The target is a bacterial iron-sulfur cluster-binding oxidoreductase.

Target sequence: MPGLENYLALLSRVDELCGRTAERFESQISCRPGCDACCRHLSIFAVEAAALNAALGALAEPDAALIRLKAGNAAPEDPCPLLQDGLCLLYQARPIICRTHGLPLLITRAGESGVDFCPENFRELSSIPGSAVIDLDRLNAALAAINALFLQSFPGPERVTVAEAVKS

Starting minibinder sequence: FDYREARDRLIDFIRQNGSFELRQRLVRKFMRKVFAASLDDEDDEDDANREYPLDRDGRYDRLYRDPDYYYRR

Predicted starting complex, target first:
């Protein structure tokens, strides 16, 4: 789909970095297929929604129809409409947040920094090197800039819900 | 370095004008710096060697209680 090139490049880089952390700390990571603790119904950037919609369009019609039905029935407080039996129905097109959940994220607010991560991970460690930590401000800056460039070519709301992204 | 301020300036630049090539180059610069310490950038070498504490009390709940922090300034 046109306009997704920068976003897909960012995805590839995030997957590479997350993969290195997951490999380096394999014994410390409990994330596996069937774990859905992170799967909330999110509002995502328009460029992320466009990637989900493109992936929906590549699915066989019964699979796409199931997703559209689930999206049409999803309230904001419900679990992610893409979640089925503990698995994501569009796993390969997951938004950035879904690829980094559970891994260490540096969060800085009001000059105070901390590392956020799934409490089931890294249970035997009291610290982690900066080379394994994703800086949320840096990731947001890249993604927000990519989204701004996307919206100049494809006007629309800055953010939409996952349900809105896959209804049509 | 304040990445939130730099992000806002870049977004304003993208929205106002600027050559596509320059906008693309700046976006790619931000994409290279997604770790707390980018190993591809000599300026980040000290951050790469820094150890960050893993405090389990309440920290994970920030993303789950308000996932919009992931997308906010």
């Amino acid at each position: 789909m046109p306009g997704l090139e920068n976003y897909l490049a960012l995805l590839s880089r995030v997957d590479e970095l997350c993969g290195r952390t997951a490999e380096r700390f394999e014994s410390q990571i409990s994330c596996r297929p069937g774990c859905d603790a992170c799967c909330r119904h999110l509002s995502i950037f328009a460029v992320e929604a466009a990637a989900l919609n493109a992936a929906l369009g590549a699915l066989a019609e019964p699979d796409a129809a199931l997703i559209r039905l689930k999206a049409g029935n999803a309230a904001p407080e419900d679990p992610c409409p893409l979640l089925q039996d503990g698995l994501c129905l569009l796993y390969q097109a997951r938004p950035i947040i879904c690829r980094t959940h559970g891994l260490p994220l540096l969060i800085t607010r009001a000059g105070e920094s901390g590392v956020d991560f799934c409490p089931e991970n890294f249970r035997e460690l009291s610290s982690i090197p900066g080379s394994a930590v994703i800086d949320l401000d840096r990731l947001n800056a890249a993604l927000a800039a990519i989204n701004a460039l996307f919206l100049q070519s494809f006007p629309g709301p800055e953010r939409v819900t996952v349900a809105e992204a896959v209804k049509s | 370095f304040d990445y939130r301020e730099a992000r806002d300036r870049l977004i304003d630049f993208i929205r106002q004008n600027g050559s596509f090539e320059l906008r693309q180059r700046l976006v790619r610069k931000f994409m290279r710096k997604v770790f707390a310490a980018s190993l591809d950038d000599e300026d980040d070498e000290d951050d790469a060697n820094r150890e960050y504490p893993l405090d389990r009390d309440g920290r994970y709940d920030r993303l789950y209680r308000d996932p919009d922090y992931y997308y906010r300034r």

All structures and binding outcomes here are computed predictions, untested by experiment.

Q: Do the binder mutations F20W and Y71W strengthen, weaken or preserve binding?

A: They preserve it, by this estimate. Binder W71 keeps tyrosine's contacts with target F45 and R159 and adds I97, N140 and L143, but W20 only grazes target L149, where phenylalanine rests. Gain and loss may cancel. The starting design remains the parent, the best sequence so far, on which each candidate is built.

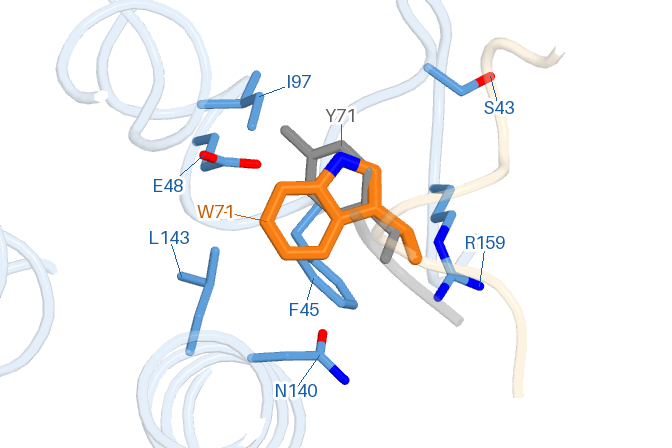
Y71W near target F45, I97 and R159, with the old side chain gray, the new one orange and target residues blue. Here and below, any dashes link polar atoms that lie close in one sampled model; only those that persist from model to model count as bonds in the text.

Q: Might the M31I, Y71F candidate bind more poorly?

A: No; predicted binding is similar. In the binder's second helix, I31 keeps target I146 and adds A9, L10 and R13. F71 still meets target F45, suggesting that the tyrosine hydroxyl is dispensable here. Neither mutation is kept.

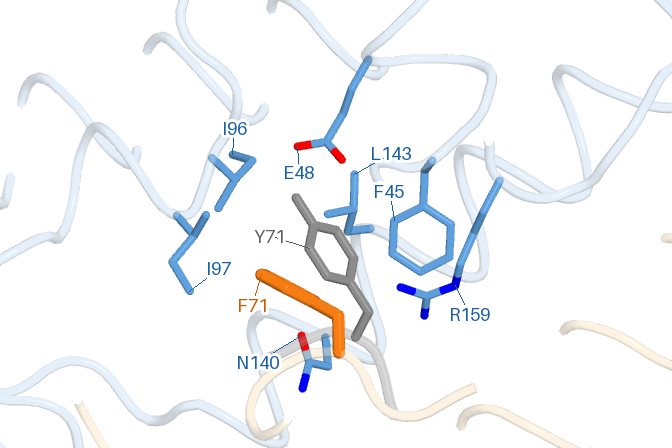
Y71F beside target F45, I97 and L143.

Q: Does M31L with D41G enhance binding?

A: Yes, modeled binding improves, and this becomes the parent. Leucine retains methionine's contact with target I146 and adds N6 and A142. Loop residue D41 has no stable partner, while glycine brushes target G130 and V133. Better hydrophobic fit or a more flexible loop could be responsible.

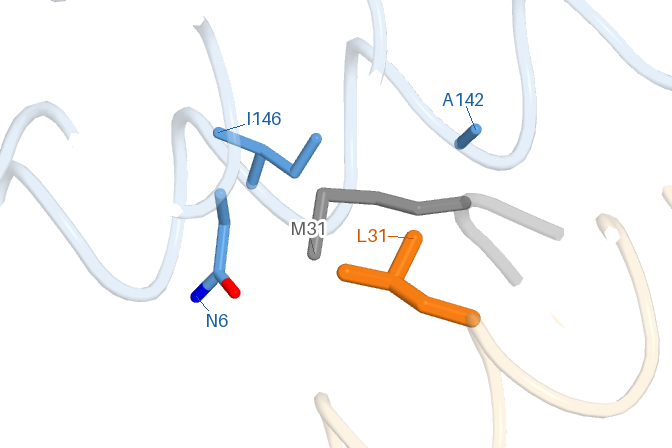
M31L, old binder overlaid on the new pose, with target N6, A142 and I146.

Q: Good or bad for binding: V34I with L54Y?

A: Neither, by prediction, so the parent stays. I34 sits more firmly against target A142 than valine does. Y54 keeps the backbone hydrogen bond to target S126 and bonds to D116, but gives up leucine's contacts with target F122, L125 and I128, perhaps an even trade.

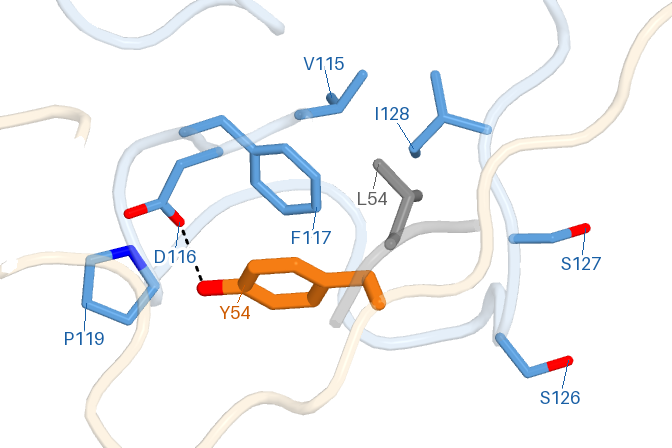
L54Y among target D116, F117 and S126.

Q: How does the L31H, E51I candidate compare with the parent?

A: It is expected to underperform and is dropped. No reliable bound arrangement emerges, so its contacts are unknown. Polar histidine may suit target A142 and I146 less than leucine does, and isoleucine cannot make glutamate's side-chain hydrogen bonds to target S127 and I128.

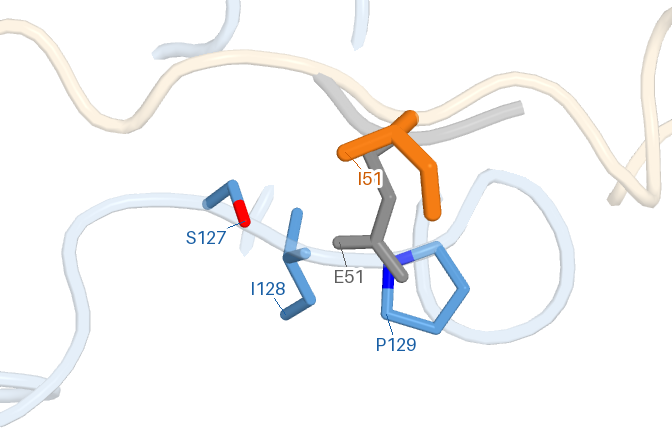
E51I with target S127, I128 and P129.

Q: What is your best estimate for S38Q with D40A: stronger, weaker or preserved binding?

A: Stronger, by this estimate, and both carry forward. In the binder's third helix, S38 and D40 lose their backbone hydrogen bonds to target R138. The longer Q38 reaches target L17 and bonds to the backbone of S131 and V133, while A40 makes no lasting contact. Glutamine may take over aspartate's role at target L17 and S131, though neither mutation is tested alone.

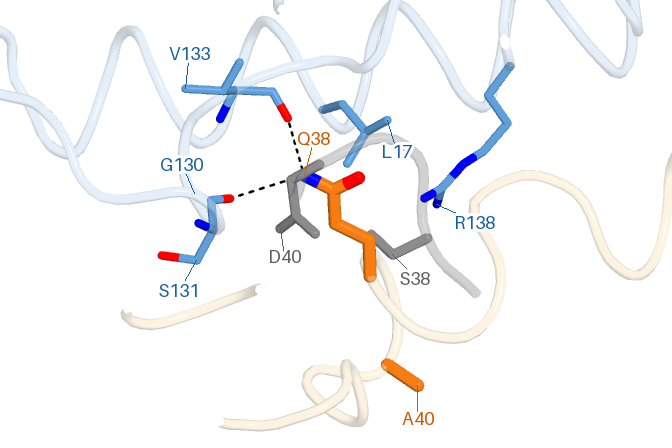
S38Q and D40A, overlaid on the new pose, with target L17, S131, V133 and R138.

Q: Might I14M with R15I be expected to bind more poorly?

A: Yes, poorer binding is expected, so both are discarded. In the first helix, I14 touches target A148, L149 and Q152, whereas methionine keeps only L149. R15I removes a salt bridge to target E158. Either loss could matter.

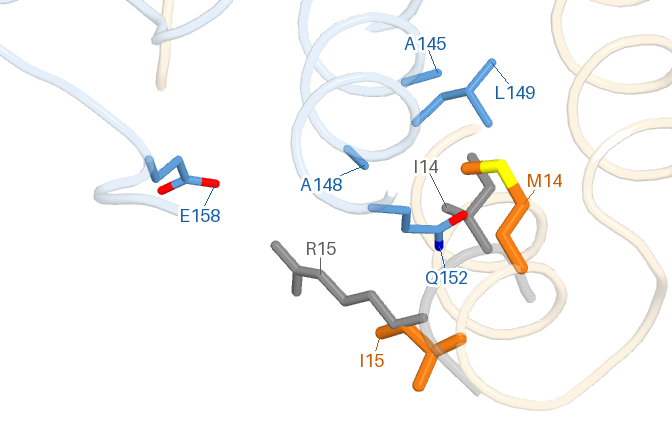
I14M and R15I facing target A148, L149, Q152 and E158.

Q: Does R62E enhance binding?

A: No, computed binding is about the same, and the parent stands. Neither side chain steadily engages the target from this loop position, which probably explains why reversing the charge matters little.

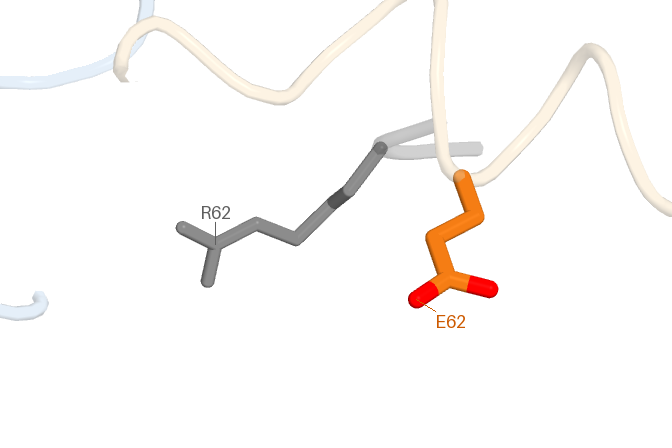
R62E, overlaid on the new pose, with no target residue close enough to draw.

Q: Is R7L good or bad for binding?

A: Neither, in the model. Leucine loses arginine's hydrogen bond to target N140 but keeps A141 and A144 and adds A145. Nonpolar contact with this alanine-rich helix may compensate. The parent retains R7.

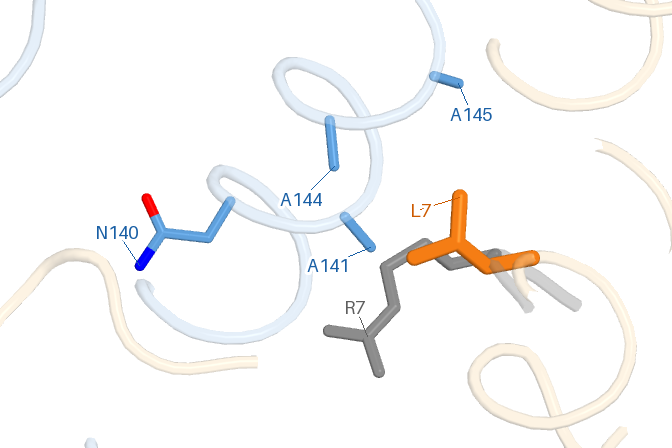
R7L against target N140, A141, A144 and A145.

Q: How does Q38V measure up against the parent?

A: It is predicted to match it and is not adopted. Valine still touches target L17, and a backbone hydrogen bond with target D135 replaces glutamine's bonds to S131 and V133. Those particular bonds therefore seem replaceable.

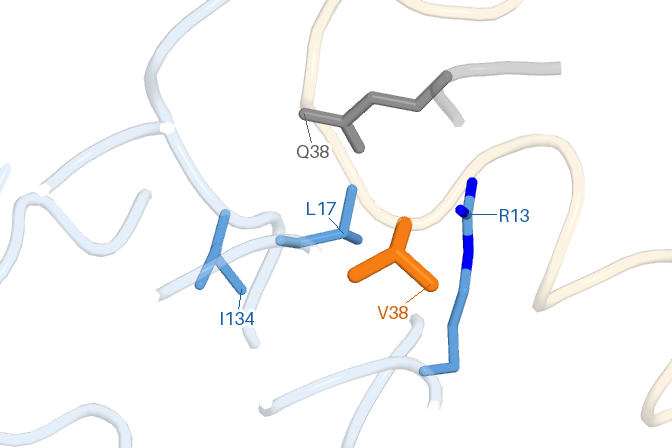
Q38V, overlaid on the new pose, near target R13, L17 and I134.

Q: Would R4H with L63R strengthen, weaken or preserve binding?

A: Weaken it, by this estimate, so neither is kept. H4 maintains arginine's contact with target D137 and hydrogen-bonds to it, while R63 loses leucine's faint contact with target D116. These small changes explain little, though losses elsewhere, including binder Y70 against target I96, may contribute.

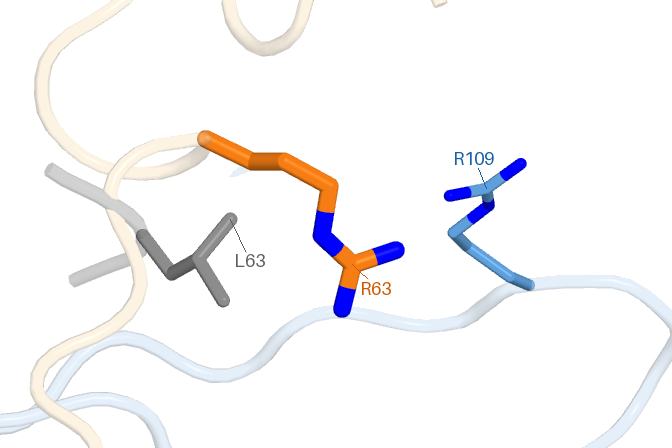
L63R, overlaid on the new pose, with target R109.

Q: Might the L63P, Y71I candidate bind less well?

A: Yes, it is expected to, and the parent stays. P63 trades a light touch on target D116 for contact with I107. Y71 lies against target I44, F45, E48 and R159, hydrogen-bonding to E48, whereas isoleucine only skims F45 and R159. Since tryptophan and phenylalanine are tolerated, losing the aromatic ring is a plausible cause, although proline may also strain its loop.

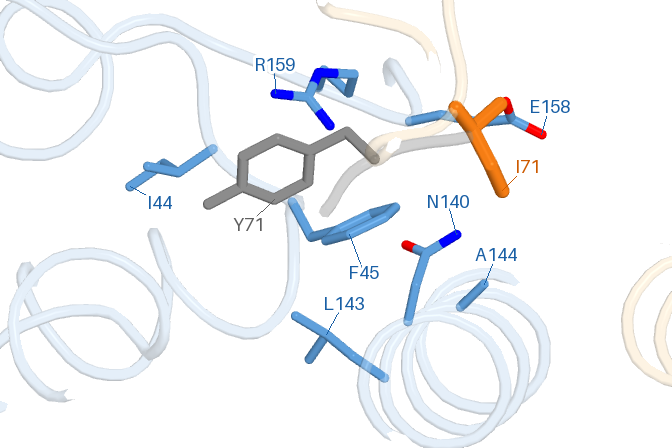
Y71I beside target I44, F45 and R159.

Q: Does R23K enhance binding to the target?

A: Yes, it enhances predicted binding and joins the parent. Both residues hydrogen-bond from the second helix to target Q152, and binder F20 now touches that glutamine too. The slimmer lysine may leave it room, but the contacts offer only a partial explanation.

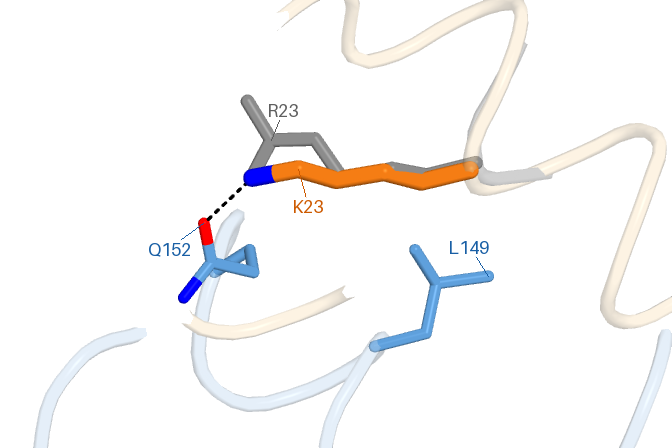
R23K near target L149 and Q152.

Q: Good or bad: L39E with P53Y?

A: Bad for predicted binding, so both are set aside. L39 lies along target R13, E16 and L17, while glutamate offers only a salt bridge to R13, possibly a poor exchange for nonpolar packing. Binder strand position 53 makes only glancing contact either way.

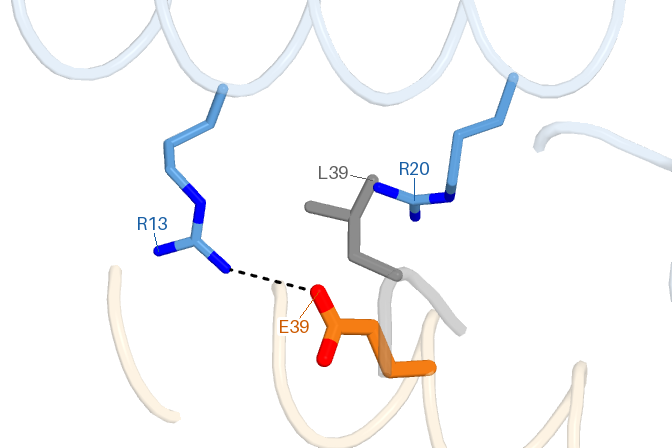
L39E, overlaid on the new pose, with target R13 and R20.

Q: How does K23R with F35L fare against the parent?

A: It underperforms in the model and is dropped. K23R reverses a favorable mutation and here loses the bond to target Q152. L35 keeps target R138 and adds A142, but loses phenylalanine's hydrophobic partners L17, I134 and L139. That may add to the cost, though its share is unknown.

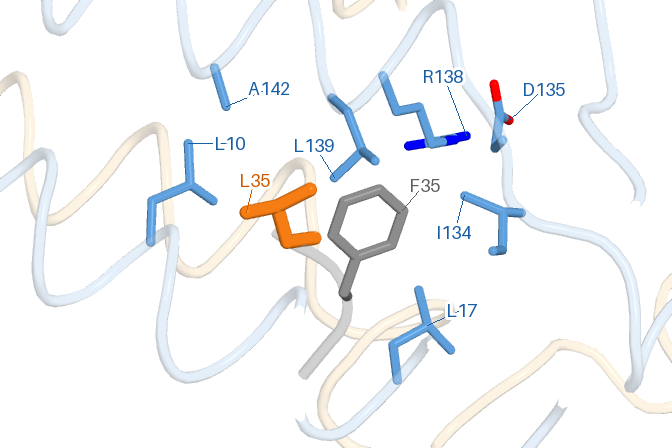
F35L among target L17, I134, R138 and L139.

Q: Do R32K and D61R strengthen, weaken or preserve binding?

A: They preserve it, by this estimate, leaving the parent unchanged. Both original residues make only marginal contact. K32 gains a backbone hydrogen bond to target R13, and R61 forms a salt bridge with target D116 and touches P119. The cost of shedding water may offset these polar gains.

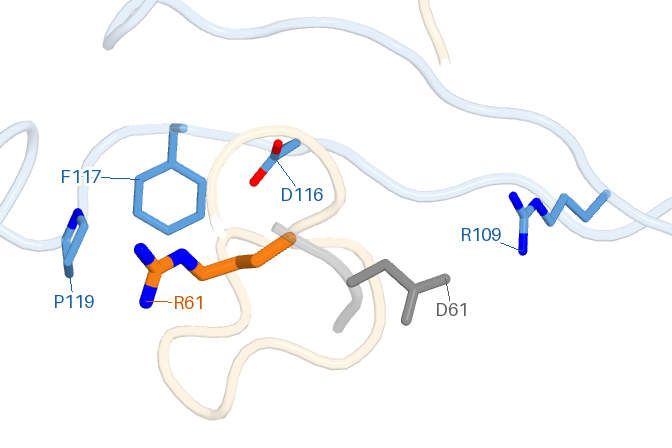
D61R near target D116, F117 and P119.

The best design overall carries R23K, M31L, S38Q, D40A and D41G, and is predicted to bind far better than the start.

Its sequence: FDYREARDRLIDFIRQNGSFELKQRLVRKFLRKVFAAQLAGEDDEDDANREYPLDRDGRYDRLYRDPDYYYRR

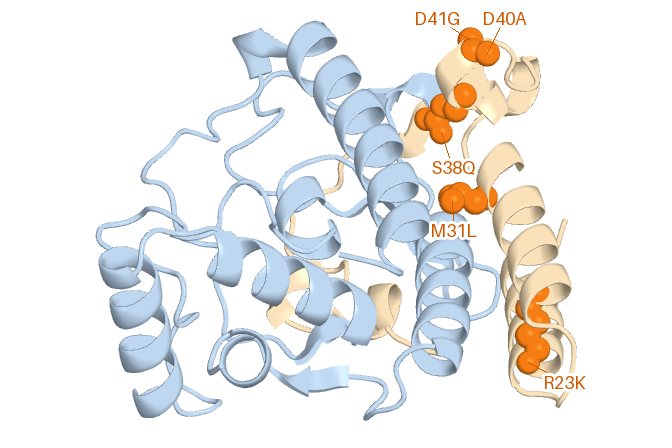
The final complex, with the target pale blue, the binder pale orange and side chains that differ from the start as orange spheres.

The predictions favor a binder that covers the target helix from A141 to L149 with nonpolar side chains, here I11, I14, F20, F30 and L31, and places lysine at 23 beside target Q152. Around target L17, they favor hydrophobic F35 and L39, glutamine or valine at 38, and small, uncharged residues at 40 and 41. Binder Y52 and L54 pair with the target's backbone, position 71 appears to need an aromatic ring against target F45, and R15 and E51 supply polar links to target E158 and S127, respectively.

The predictions lean against removing those links, replacing the rings at binder positions 35 and 71 with aliphatic side chains, or putting histidine at 31 or glutamate at 39, although each of these cautions rests on paired mutations.